Binder variants against a bacterial DUF4254 domain-containing protein

The target is a DUF4254 domain-containing protein from bacteria.

Target sequence: MEPGNCLRITTLASGWRDKDSVLLHACFQLLGDFLAQELDESQPDADSSHRAAHAELRELHQWWMAKRGAEVPNEADYAVENAKLKRLIDLRWAMWT

Starting binder sequence: SLSDDEFRSQVVQVFEDHLEENGIEVLDGKEVGDPEGQIILTAPNVIRLMIEILDKDQPVEDQ

The two are predicted to dock like this:
């Protein structure tokens, strides 16, 4: 019931999912939830490095939003997914401001 | 550097270990009465879940 007590993965419907898919979708759901909160709040104290990181996080989220409407991924998509996930991980420090 | 398969396997292993260590369940929304039928992770403050998992997999820099 309490939204902060669970992560609802809006891009995974019911049914079996392998852990690879759960992980990927969970990571980008956390990103989306963070950005929704950040968009509601002003940034009176944000410095230039945080602003740049948040802009990159928004770009990652835009990529994810476009991708989740795409057809079944191929091998090239798999490599792109990994690159985006690694970049999201590199930007994690900016998600806990 | 890890291949794509090795990276995904490593991160998935860290993820599964974290879920088990913290008692986090992956719920099928259909089975728990979720109106959207979505997959749900049961954890307080889940917004940090992925990042804390990967921090545990970092090299030992702060022994």
């Amino acid at each position: 019931m309490e939204p902060g007590n669970c992560l609802r993965i809006t891009t995974l419907a019911s049914g079996w999912r392998d852990k690879d898919s759960v992980l990927l979708h969970a990571c980008f759901q956390l990103l989306g939830d963070f950005l929704a909160q950040e968009l509601d709040e002003s940034q009176p104290d944000a410095d230039s490095s945080h602003r740049a990181a948040h802009a990159e996080l928004r770009e990652l989220h835009q990529w994810w939003m476009a991708k989740r409407g795409a057809e079944v991924p191929n091998e090239a998509d798999y490599a792109v997914e990994n690159a985006k996930l690694k970049r999201l991980i590199d930007l994690r420090w900016a998600m806990w401001t | 550097s890890l291949s794509d398969d090795e990276f995904r396997s490593q991160v998935v292993q860290v993820f599964e270990d974290h879920l088990e260590e913290n008692g986090i369940e992956v719920l099928d929304g259909k089975e728990v009465g979720d109106p959207e039928g979505q997959i749900i992770l049961t954890a307080p403050n889940v917004i940090r879940l992925m990042i804390e998992i990967l921090d545990k997999d970092q090299p030992v820099e702060d022994q």

All structures and binding effects described here come from computation, not from measurement.

Step 1. Under E61V, the interface with the target is predicted to become neither stronger nor weaker. Binder Glu61 lies near the end of the second helix and makes no lasting contact with the target, and the same is true of valine. Elsewhere, binder Val12 gains a contact with target Lys19. Removing a charge probably matters little while the side chain stays clear of the interface. The starting sequence remains the working design.

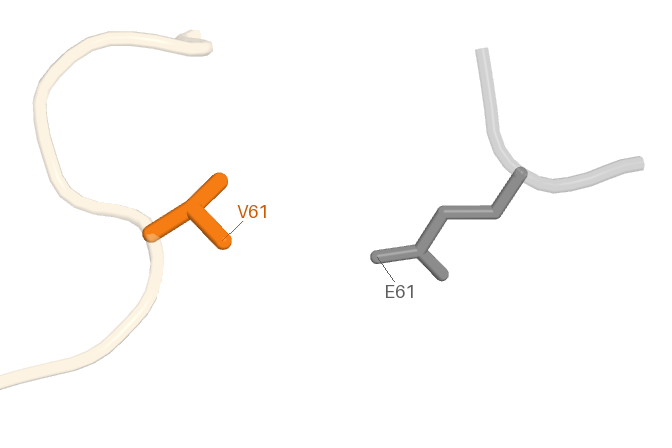
E61V is shown with the old binder laid onto the new pose, the old side chain gray and the new one orange; target residues, blue in close-ups, are too distant to appear here. These views use one predicted model apiece and draw its polar contacts as dashes; a bond that most other predictions lack is treated as absent in the text.

Step 2. Let's talk about E36L, A43G and R48A, made together. They leave predicted binding about the same. Binder positions 36, in a loop, and 48, in the second helix, do not steadily engage the target before or after. Loop residue Ala43 of the binder forms a backbone hydrogen bond with target Asn5, which needs no side chain and survives with glycine. Binder Ile40 loses its contact with target Cys6. None of these replacements is kept.

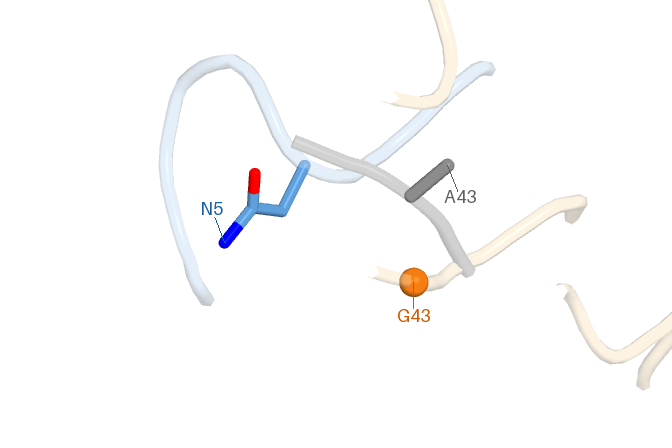
The binder's A43G replacement is shown beside target Asn5.

Step 3. Here E16A is examined. Predicted binding is essentially unaffected by it. Glu16, in the binder's first helix, rests against target Lys19, and the much shorter alanine still does. Despite their opposite charges, the glutamate and lysine form no salt bridge in the working design, which may be why the acid is dispensable. Glu16 stays.

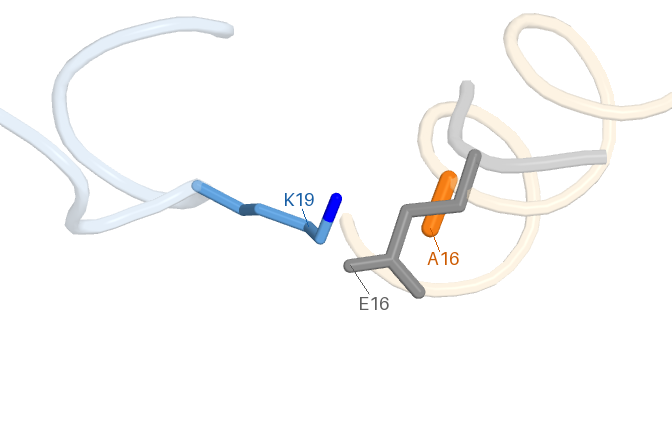
The binder's E16A replacement is shown with target Lys19.

Step 4. For D4L, the model expects binding to hold. Asp4, early in the binder's first helix, touches target Ala79 and makes a backbone hydrogen bond to target Asn82. Leucine instead lies against target Asn82, Ala83 and Lys86, and binder Leu19 picks up target Lys19. Meanwhile binder Phe7 loses target Asn82, and binder Arg8 loses both its contact with target Tyr78 and its salt bridge to target Glu81. The gains and losses appear to cancel, and the working design is unchanged.

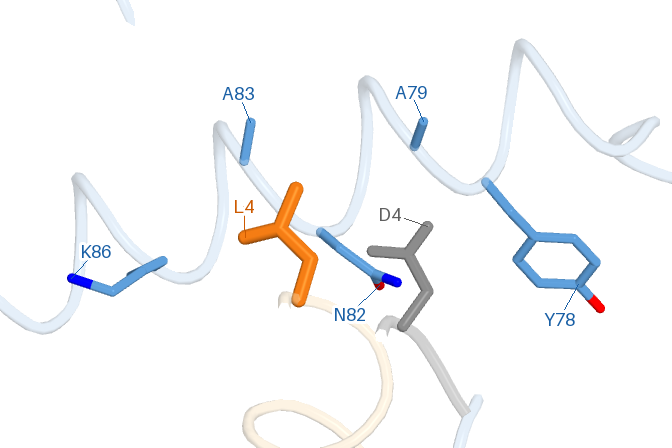
D4L is shown among target Tyr78, Ala79, Asn82, Ala83 and Lys86.

Step 5. Under I39M, the modelled interface stays about as strong as before. Ile39, in the binder's second strand, pairs its backbone with target Ile9 and sets its side chain against target Leu12. Methionine keeps both interactions, adds a backbone hydrogen bond with Leu12 and reaches target Ser14. The extra contacts bring no evident benefit, perhaps because a branched residue well suited to strands gives way to a more flexible one. Ile39 is retained.

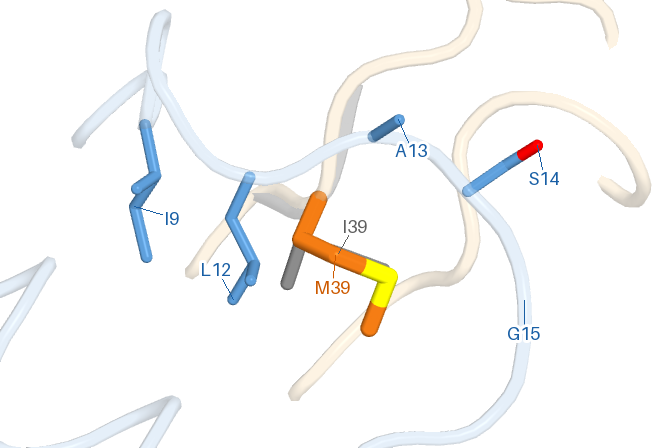
I39M is shown with target Ile9, Leu12, Ala13, Ser14 and Gly15.

Step 6. Let's talk about T42R. It is predicted to help binding. Thr42, also in the binder's second strand, only grazes target Asn5 and Cys6, whereas arginine settles against Cys6. No salt bridge appears, so the benefit may come from the longer side chain covering the edge of the target strand. T42R enters the working design.

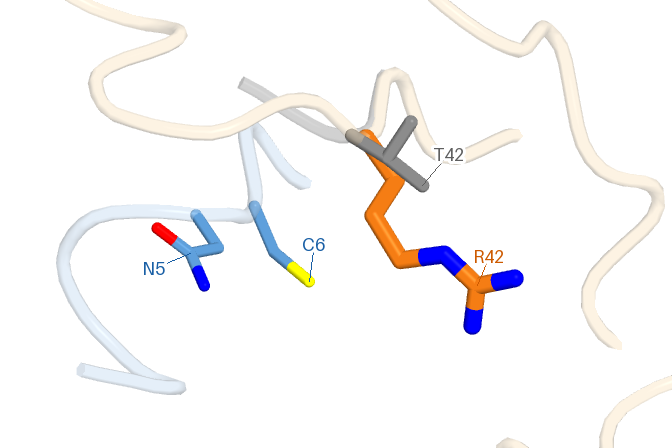
T42R is shown next to target Asn5 and Cys6.

Step 7. Here I47R is examined. Computed binding is largely unaffected by it. Ile47, in the binder's second helix, touches target Leu7. Arginine keeps that contact, extends to target Leu30, forms a salt bridge with target Asp33 and hydrogen bonds to the backbone of target Pro3 and Cys6. Binder Ile51 and Asp55 also gain packing with target Met95 and Arg92, respectively. The cost of drawing a charged group out of water may offset these additions. The replacement is not carried forward.

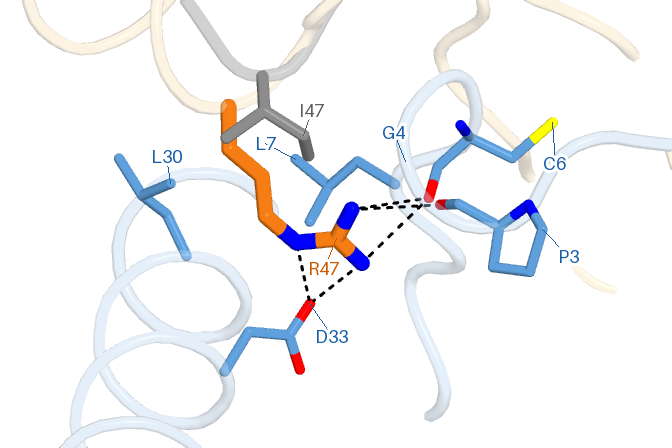
I47R is shown with target Pro3, Gly4, Cys6, Leu7, Leu30 and Asp33.

Step 8. For V12I, A43Y and D55I together, the model expects binding to fall. In the binder's first helix, Ile12 adds target Lys19 to valine's contact with target Asp20. Binder Tyr43 keeps the backbone bond to target Asn5 and lays its ring against target Asn5, Cys6 and Leu7. Close by, however, binder Asn45 and Val46 lose backbone hydrogen bonds to target Asn5 and Gly4. In the binder's second helix, Ile55 hardly reaches target Arg92, with which aspartate forms a salt bridge. A crowded loop and the missing charge pair are both plausible causes, and this step cannot separate them. All three replacements are dropped.

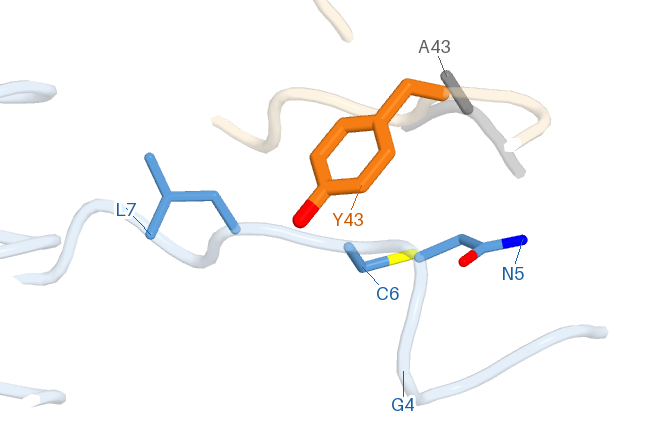
A43Y is shown beside target Gly4, Asn5, Cys6 and Leu7.

Step 9. Under F7D, the interface is predicted to become far weaker. Phe7, in the binder's first helix, lies across target Asn82, Leu85 and Lys86. With aspartate there, the binder cannot be placed reliably on the target, so no new contacts can be described. A short, charged side chain is probably a poor substitute for a ring that covers a leucine and the hydrocarbon part of a lysine. Phe7 stays.

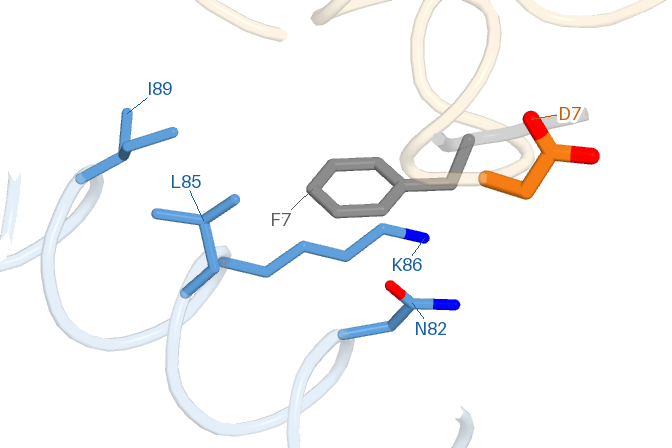
F7D is shown with target Asn82, Leu85, Lys86 and Ile89.

Step 10. Let's talk about D57L. It improves predicted binding. Position 57, in the binder's second helix, meets target Ile89 with either residue, but leucine offers that nonpolar side chain a nonpolar partner, which likely explains the gain. Binder Glu61 now touches target Lys86 and also comes near the like charge of target Asp90. D57L joins T42R in the working design.

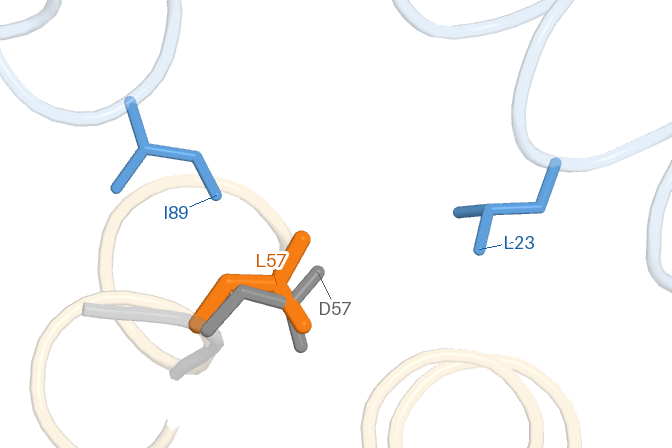
D57L is shown with target Leu23 and Ile89.

Step 11. Here I47R is examined again, now with Leu57 in the binder. Predicted binding is about unchanged by it. Binder Ile47 touches target Leu7 and Leu30, and arginine preserves both contacts while adding the salt bridge to target Asp33 and the hydrogen bonds to the target backbone at Pro3 and Cys6. Binder Ile51 also reaches target Leu30. This site mixes nonpolar and polar groups and seems to accept either residue. The working design keeps Ile47.

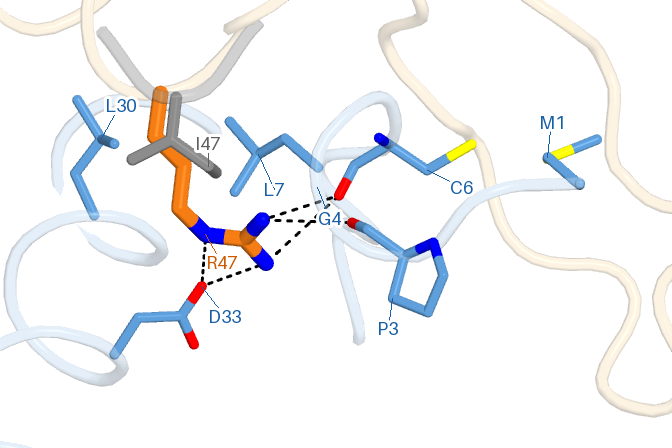
I47R is shown among target Met1, Pro3, Gly4, Cys6, Leu7, Leu30 and Asp33.

Step 12. For Q38K, I47R and E61V together, the model expects binding to rise. Gln38, in a binder loop, touches target Thr10; lysine also hydrogen bonds to that residue's backbone and lies along target Arg8. Binder Arg47 keeps target Leu7, gives up Leu30 and pairs with Asp33. Binder Val61 retains the glutamate's contacts with target Lys86 and Ile89 without placing a negative charge near target Asp90. Elsewhere, binder Val12, Val32 and Met50 gain target Lys19, Met1 and Leu7, respectively, while binder Gln58 loses target Ile89.

I47R alone makes little difference on this background. E61V alone is neutral in step 1, but position 61 is not engaged there, and Q38K has no separate test. Relief of repulsion, the new loop contacts or the combination could therefore be responsible. All three enter the working design.

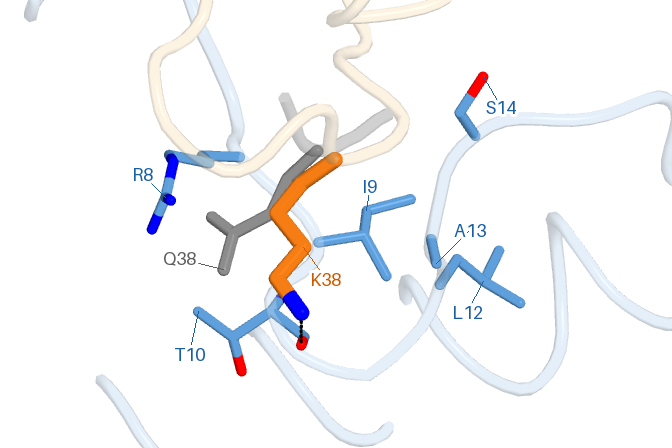
Q38K is shown with target Arg8, Ile9, Thr10, Leu12, Ala13 and Ser14.

Step 13. Under E16W, the interface is expected to become stronger. Binder Glu16 touches only target Lys19, whereas tryptophan covers both Lys19 and target Val22 and hydrogen bonds to the lysine's backbone. Among other shifts, binder Asn45 and Arg47 gain hydrogen bonds to target Asn5 and Pro3, and binder Phe15 and Leu19 lose contact with target Lys19. Since alanine here is neutral in step 3, the gain probably reflects what the large ring adds more than the removal of the acid. E16W is kept.

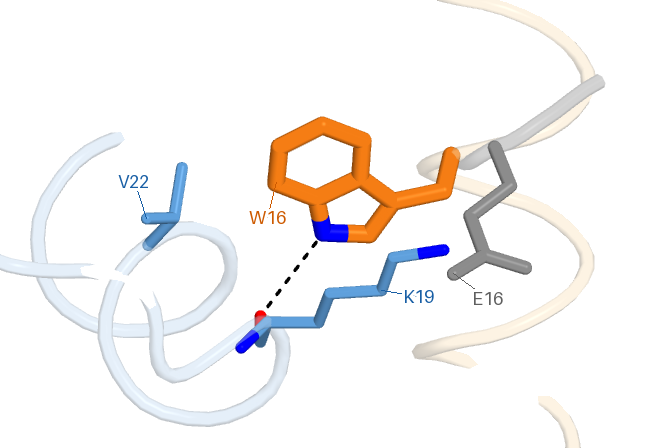
E16W is shown beside target Lys19 and Val22.

Step 14. Let's talk about L54Q. It is predicted to hurt binding. Leu54, in the binder's second helix, leans on target Arg92, while glutamine contacts target Ile89 instead. Binder Phe7 and Gln58 gain some packing, but binder Arg47 loses its packing with target Asp33 and Trp96, and binder Met50 loses target Leu7. A polar amide may be poorly accommodated on this largely nonpolar helix face and may shift how the helix sits. Leu54 stays.

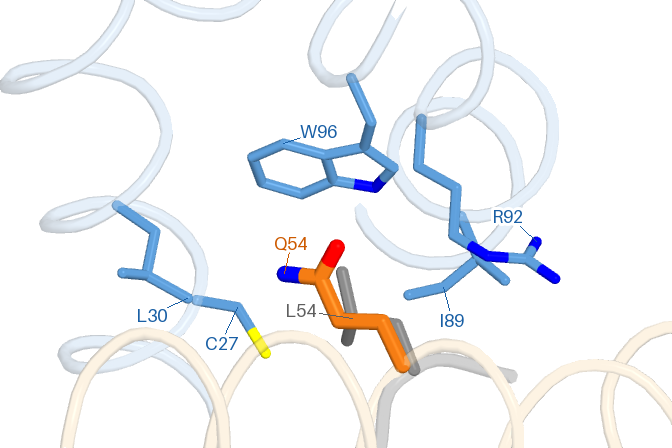
L54Q is shown with target Cys27, Leu30, Ile89, Arg92 and Trp96.

Step 15. Here R42T, M50Y and I51M are examined together. Predicted binding is greatly diminished by them. Returning binder position 42 to threonine trades contacts with target Met1 and Cys6 for a hydrogen bond to the backbone of target Asn5. In the binder's second helix, Met50 fits against target Leu7, Ala26 and Leu30; tyrosine leaves Leu7, adds Cys27 and hydrogen bonds to the target backbone at Leu23 and Cys27. Binder Ile51 touches target Leu30, Met95 and Trp96, of which methionine keeps only Trp96. Step 6 suggests that losing Arg42 contributes, and a rigid tyrosine may fit poorly where methionine can bend, but each replacement's share is unknown. None is kept.

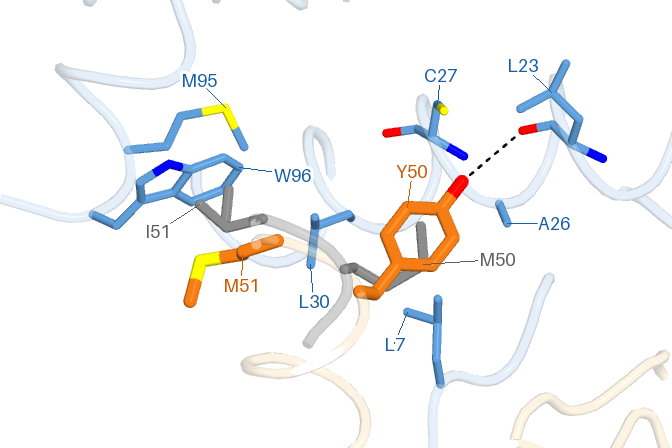
M50Y and I51M are shown with target Leu7, Leu23, Ala26, Cys27, Leu30, Met95 and Trp96.

Step 16. For R47H, the model expects binding to hold. Histidine gives up binder Arg47's bonds to the target backbone at Pro3 and Cys6, and replaces the salt bridge to target Asp33 with a hydrogen bond. It still touches target Leu30, Asp33 and Trp96, and adds Leu7. Binder Leu54 gains target Leu30, while binder Leu41 loses its packing with target Leu7. Position 47 again appears tolerant, and Arg47 stays.

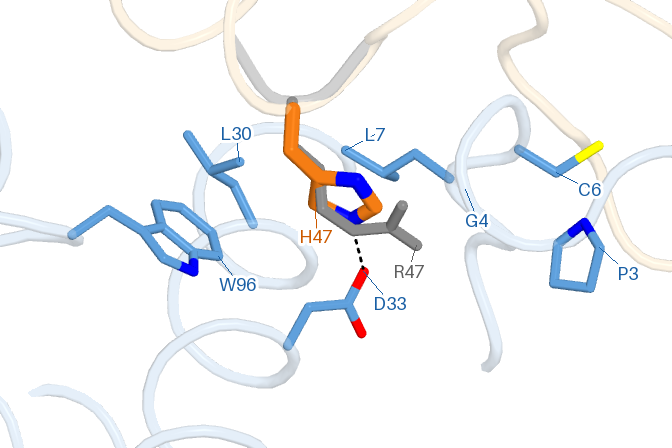
R47H is shown with target Pro3, Gly4, Cys6, Leu7, Leu30, Asp33 and Trp96.

The best design overall is the working design from step 13, which carries E16W, Q38K, T42R, I47R, D57L and E61V. Its predicted binding is far better than that of the start, and its interface is modelled with confidence.

Final binder sequence: SLSDDEFRSQVVQVFWDHLEENGIEVLDGKEVGDPEGKIILRAPNVRRLMIEILDKLQPVVDQ

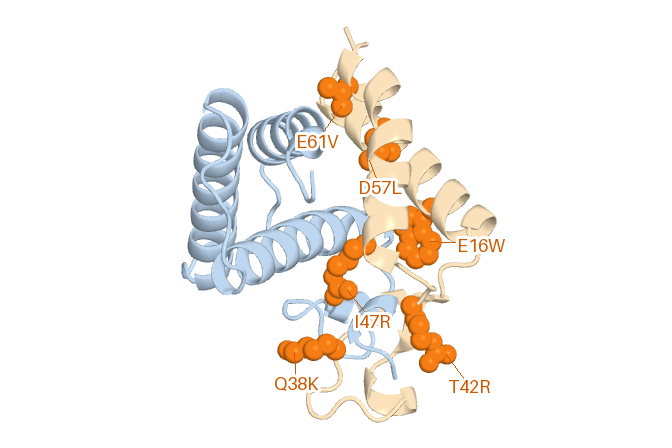
The whole final complex is shown with the target pale blue, the binder pale orange and the side chains that differ from the start as orange spheres.

Against this target, the predictions favor a binder that combines strand pairing with two helices presenting mostly nonpolar faces. Binder Ile39, Leu41 and Ala43 bond through their backbones to the target stretch from Asn5 to Leu12, and a long arginine at binder position 42 does better than threonine. On the first helix, the favored side chains are aromatic: Phe7 by target Asn82 and Lys86, and Trp16 over target Lys19 and Val22. On the second, they are nonpolar: Met50 and Ile51 around target Leu30, Leu54 by target Arg92, and Leu57 on target Ile89. Binder Lys38 and Val61 are supported only as part of a group with Arg47.

The best model also retains salt bridges from binder Arg8 to target Asp20 and Glu81, and from binder Asp55 to target Arg92. Binder position 47 accepts isoleucine, arginine or histidine, so extra polar contacts alone need not improve predicted binding. The predictions disfavor aspartate at binder positions 7 and 57 and glutamine at 54. With less certainty, because these were tried only in combinations, they also argue against tyrosine at binder position 43 or 50 and against giving up the acid at 55.